# Substitutions in a nanobody against myelin protein zero-like 1 like

The target is myelin protein zero-like 1 like, from Percomorphaceae.

Target sequence: VTNAFPDTILSFLFSHQTVTGPACAITIYADSEVIVQNGTTAVLRCTFDSSEVVTKATSVSWTFQSNQPDSFGFILYFSDGKAYPGQEEFKHRVQFVGDINKKDASIQLSPAQFSDNGTFFCDVKNPPDVSGTQGRTELRVVQK

Starting nanobody, numbered sequentially rather than by an antibody scheme: EVQLVESGGGLVQAGGSLRLSCVASGIDVEDSDLAWYRQPPGNERDWVATIMGSRLFYADSVKGRFTVSRDNAKNTLYLQMNSLEPEDTATYYCWDMFNHIWGQGTLVTVSS

Every structure and every effect on binding described here is a computational prediction, not a measurement.

1. We begin in the nanobody's CDR3 loop, changing histidine 100 to glycine. The histidine rests against the target's Ser79 and makes a hydrogen bond to it. Predicted binding is essentially unchanged, so the starting sequence remains the working design. Glycine only grazes the target's Tyr77 and Ser79, which suggests that the histidine's contacts bring little net benefit here.

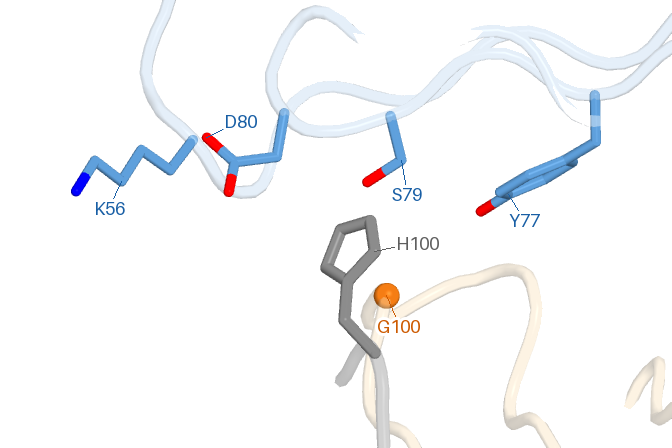
Histidine 100 to glycine near the target's Tyr77 and Ser79, with the old side chain in gray, the new residue in orange and target residues in blue. Only one of the repeated predictions is pictured each time, with dashes for its possible hydrogen bonds; some don't hold up in repeat predictions, and the text doesn't count them.

2. Also in CDR3, we take tryptophan 95 to asparagine. The tryptophan lies against the target's Tyr77 and Tyr84. The substitution is predicted to be tolerated, though we do not keep it. Asparagine makes no lasting contact with the target, so the large ring may be costing about as much as it contributes.

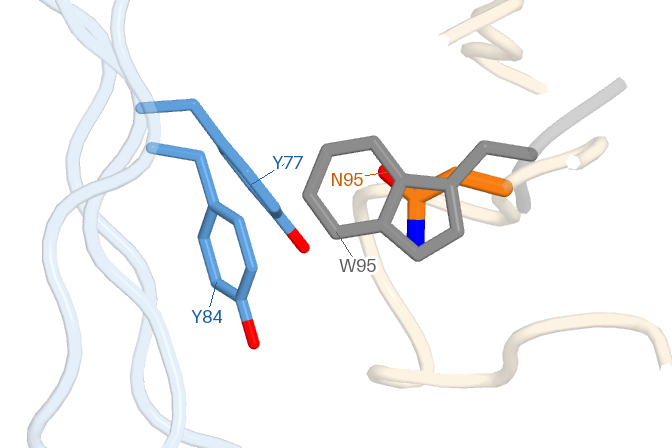
Tryptophan 95 to asparagine, with the target's Tyr77 and Tyr84.

3. In CDR2, this step changes tyrosine 58 to lysine. The tyrosine just brushes the target's Gln87. Predicted binding stays about level, and the working design stands. Lysine finds no steady partner, as we might expect at the fringe of an interface.

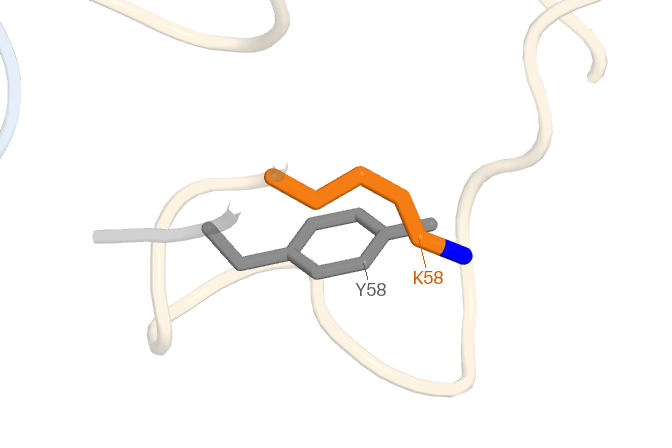
Tyrosine 58 to lysine, with no target residue near enough to be drawn.

4. Now we change tryptophan 95 to tyrosine, putting a different ring where the old one meets the target's Tyr77 and Tyr84. This variant is predicted to bind more weakly, and we set it aside. It has no reliable modelled placement, so contacts cannot explain the result. Since asparagine is tolerated, the trouble may be tyrosine's rigid shape and hydroxyl tip, more than the loss of tryptophan.

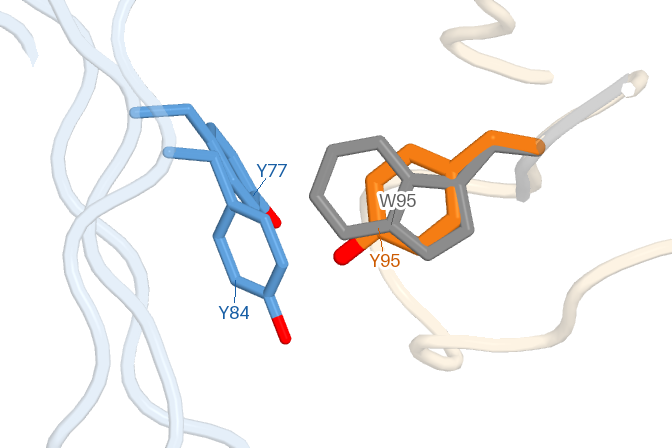
Tryptophan 95 to tyrosine, laid onto the earlier design's pose, with the target's Tyr77 and Tyr84.

5. Next comes threonine 50 to tryptophan, in CDR2, where the threonine lightly touches the target's Phe74. The substitution is predicted to be damaging and is dropped. The complex no longer settles into a dependable arrangement. Perhaps there is too little room beside Phe74 for so large a ring.

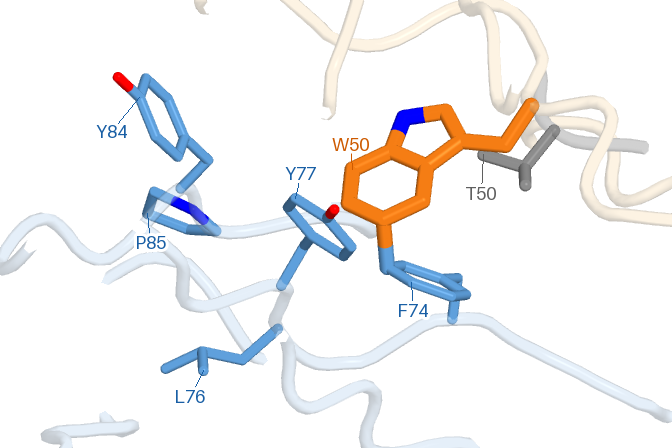
Threonine 50 to tryptophan, with target residues including Phe74, Tyr77 and Tyr84.

6. In CDR1, we change aspartate 33 to glutamate. The aspartate only just reaches the target's Lys125. There is no appreciable change in predicted binding, and aspartate stays. The longer glutamate does form a salt bridge with Lys125, but such pairs often gain little, because each charge gives up favorable contact with water.

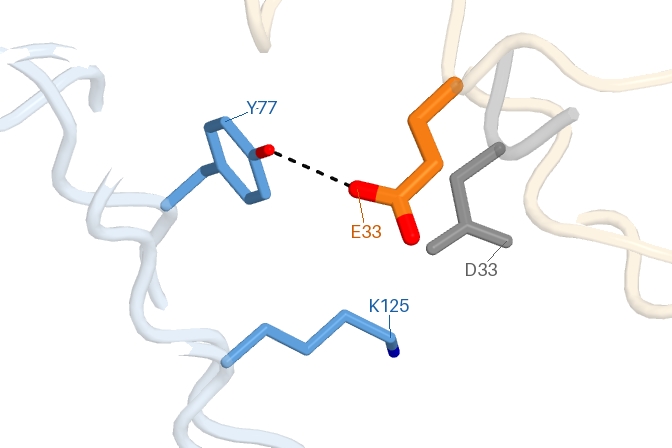
Aspartate 33 to glutamate, with the target's Tyr77 and Lys125.

7. Back in CDR3, we try methionine 97 to lysine. The methionine nestles against the target's Phe74 and Tyr77, and its backbone hydrogen-bonds to Tyr77. The variant is predicted to bind about as tightly as the working design, which we retain. Lysine merely skims the target's Ser61, the nanobody shifts, and its Phe57 leaves the target's Gly73 and Phe74. The contacts do not explain why these losses cost so little.

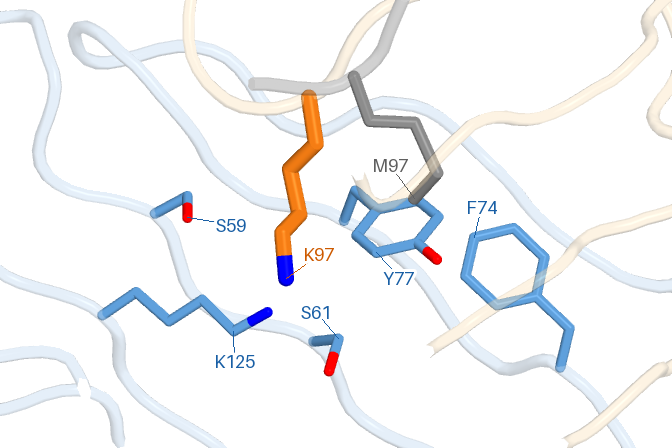
Methionine 97 to lysine, with target residues including Ser61, Phe74 and Tyr77.

8. This step takes histidine 100 to tyrosine, replacing the ring that contacts the target's Ser79. Predicted binding is weaker, so histidine stays. No trustworthy placement emerges. With glycine tolerated, a reasonable guess is that this position can lose bulk more easily than gain it.

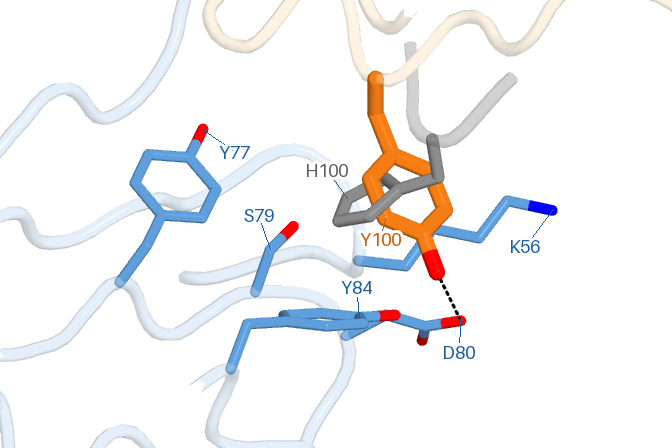
Histidine 100 to tyrosine, with target residues including Tyr77, Ser79 and Asp80.

9. In CDR2, we change phenylalanine 57 to tyrosine. The phenylalanine spreads across the target's Thr63, Phe72, Gly73 and Phe74. The substitution is predicted to be neutral and is not adopted. The nanobody repositions, and the tyrosine lies against Phe72 alone. That movement may accommodate the added hydroxyl.

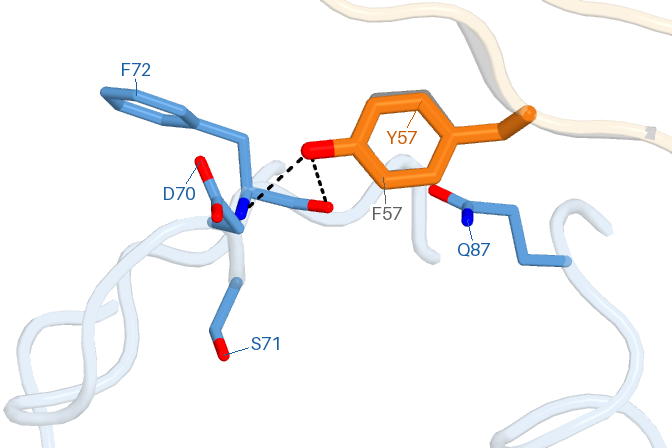
Phenylalanine 57 to tyrosine, with the old binder laid onto the new pose and target residues including Phe72 and Gln87.

10. We now take threonine 50 to lysine, at the spot that brushes the target's Phe74. The variant is predicted to bind more weakly, and we discard it. As with tryptophan, its placement on the target is uncertain. Both replacements are larger than threonine, which points to limited space, and lysine also brings a charge toward a nonpolar ring.

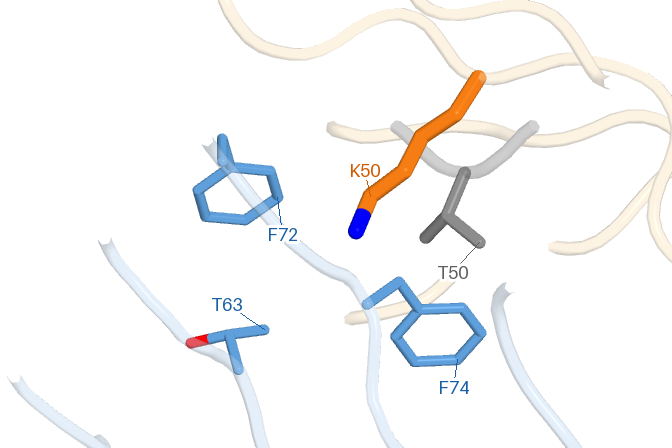
Threonine 50 to lysine, with the target's Thr63, Phe72 and Phe74.

11. Here we change tryptophan 95 to leucine, again replacing the ring against the target's Tyr77 and Tyr84. Predicted binding is far stronger, and this becomes the working design. Leucine touches only Tyr77, but its neighbors gain. The nanobody's Tyr37 now rests on the target's Pro85, the backbone of its Met97 hydrogen-bonds to the target's Ser59, and its His100 hydrogen-bonds to Tyr77. Leucine is probably compact enough to let the surfaces settle together, while supplying the nonpolar contact that asparagine lacks.

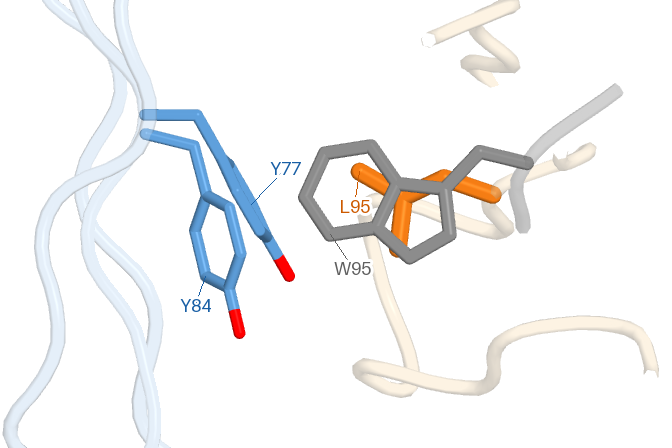
Tryptophan 95 to leucine, with the target's Tyr77 and Tyr84.

12. On that background, we take methionine 97 to leucine. The methionine sits against the target's Phe74 and Tyr77, with backbone hydrogen bonds to Ser59 and Tyr77. The substitution is predicted to be damaging, so methionine remains. Leucine touches the same rings, but the backbone bonds disappear. The nanobody's Tyr37 also stops resting on the target's Pro85, although its His100 gains a hydrogen bond to the backbone of the target's Lys56. Branching may make leucine fit less easily than an unbranched chain, such as methionine or the lysine tolerated in the earlier design.

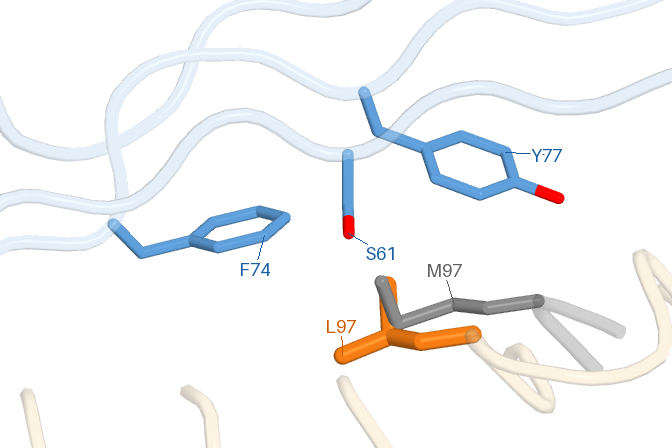
Methionine 97 to leucine, with the target's Ser61, Phe74 and Tyr77.

13. We revisit histidine 100 to glycine, now with Leu95 present. The histidine hydrogen-bonds to the target's Tyr77 and Ser79 and presses against Ser79, Asp80 and Tyr84. This time the variant is predicted to bind more tightly, and it becomes the working design. Glycine hydrogen-bonds to Tyr77 through its backbone. With the loop reseated, the histidine may have been crowding the target. A substitution that is neutral in one background can help in another.

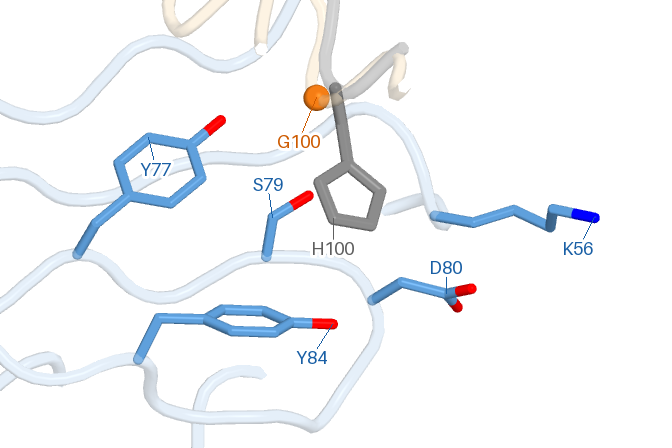
Histidine 100 to glycine, with target residues including Tyr77, Ser79, Asp80 and Tyr84.

14. In CDR1, we change aspartate 33 to tyrosine. The aspartate now has no consistent contact with the target. The substitution is predicted to be advantageous, and we carry it forward. Tyrosine lies along the target's Lys125 and hydrogen-bonds to its Asp123, while the nanobody's Thr50 settles against the target's Phe74. A ring that covers the lysine's hydrocarbon stem and reaches a polar partner seems to offer more than glutamate's salt bridge, although the backgrounds differ.

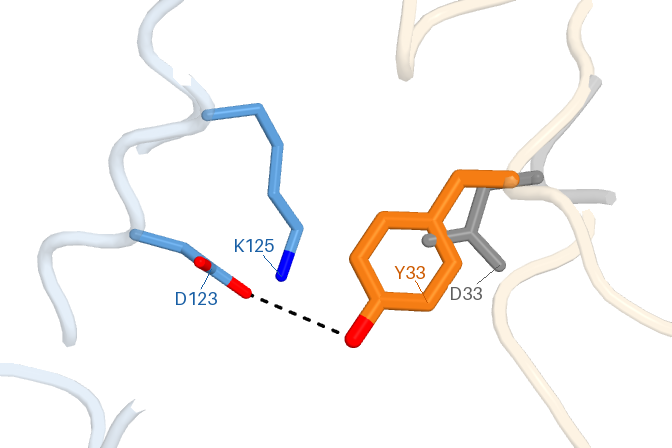
Aspartate 33 to tyrosine, with the target's Asp123 and Lys125.

15. This step takes leucine 95 to tryptophan, restoring the original residue where leucine meets the target's Tyr77. Predicted binding is much weaker, and leucine stays. The variant has no convincing placement. The starting design accommodates tryptophan, but the present fit apparently leaves too little room for it.

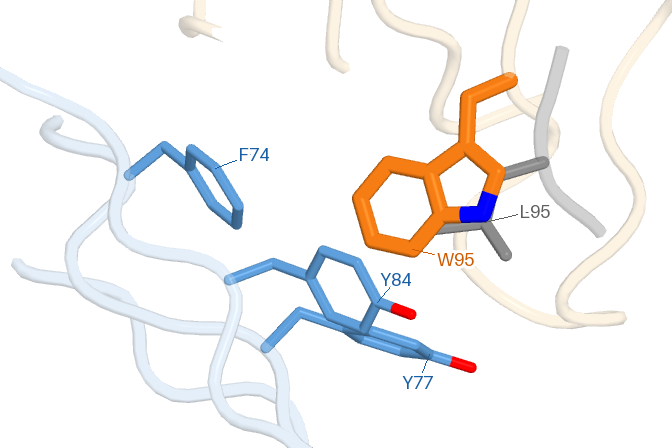
Leucine 95 to tryptophan, with the target's Phe74, Tyr77 and Tyr84.

16. In CDR2, we change methionine 52 to glutamine. The methionine leans on the target's Thr63. The variant is predicted to bind more weakly and is not kept. Glutamine holds no steady contact, the nanobody's Tyr33 loses its bond to the target's Asp123, and its Thr50 comes off the target's Phe74. An unfavorable approach between the nanobody's Asp46 and the target's Glu88 also disappears, evidently without compensating. Methionine's nonpolar contact probably helps hold its neighbors in place.

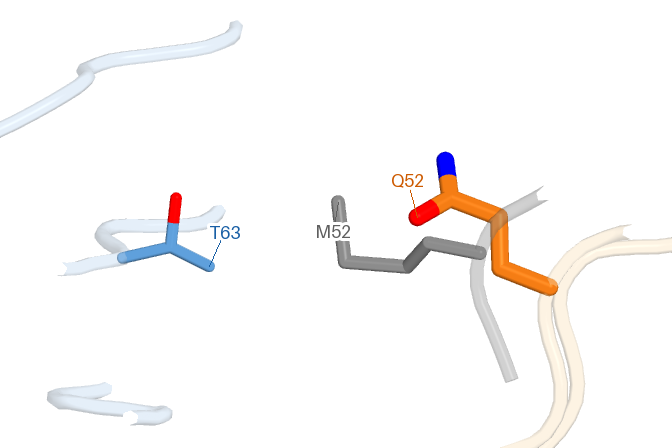
Methionine 52 to glutamine, with the target's Thr63.

17. We change leucine 95 to tyrosine, at the contact with the target's Tyr77. The substitution is predicted to be severely damaging, and the working design stands. Again no reliable complex emerges. Together with the other variants at this position, that suggests a space better suited to a compact aliphatic chain than to a ring.

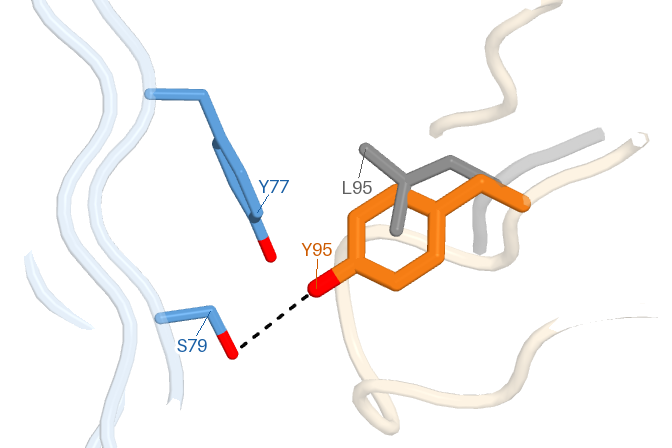
Leucine 95 to tyrosine, with the target's Tyr77 and Ser79.

The best design overall comes from step 14 and combines tryptophan 95 to leucine, histidine 100 to glycine and aspartate 33 to tyrosine. It is predicted to bind far more tightly than the starting nanobody, with a confidently modelled interface.

Final sequence: EVQLVESGGGLVQAGGSLRLSCVASGIDVEDSYLAWYRQPPGNERDWVATIMGSRLFYADSVKGRFTVSRDNAKNTLYLQMNSLEPEDTATYYCLDMFNGIWGQGTLVTVSS

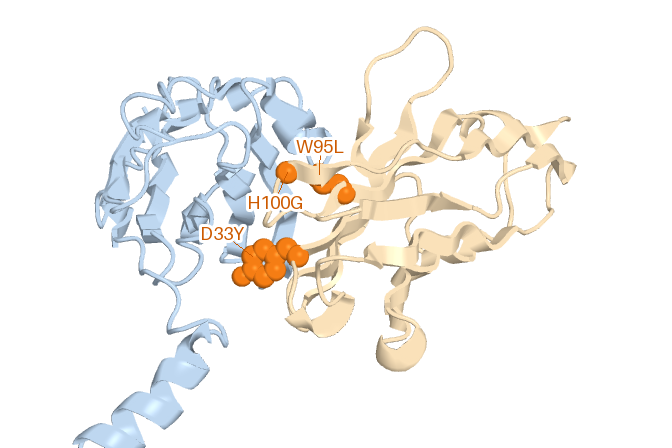
The final complex, with the target in pale blue, the nanobody in pale orange and the side chains that differ from the start as orange spheres.

So what does this target want? The predictions favor close nonpolar coverage of the aromatic residues on its strands. In CDR3, that means a compact leucine at 95 against the target's Tyr77, and a flexible methionine at 97 against Phe74 and Tyr77, with its backbone bonded to Ser59 and Tyr77. Once Leu95 is present, glycine is preferred at 100. In CDR2, a small Thr50 meets the target's Phe74, a nonpolar Met52 covers Thr63, and an aromatic ring at 57 lies on Phe72. In CDR1, tyrosine at 33 engages the target's Asp123 and Lys125.

The nanobody's framework also contributes contacts, though no step tests them. Its Tyr37, Arg45 and Trp102 gather around the target's Tyr84, its Trp47 covers Phe74, Gly86 and Gln87, and its Asp46 forms a salt bridge with Lys91.

The predictions argue against aromatic rings at nanobody position 95, tyrosine at 100, large side chains at 50, branched leucine at 97 and polar glutamine at 52. They show no clear gain from a salt bridge at 33. Above all, they favor side chains sized so that their neighbors can reach the target too.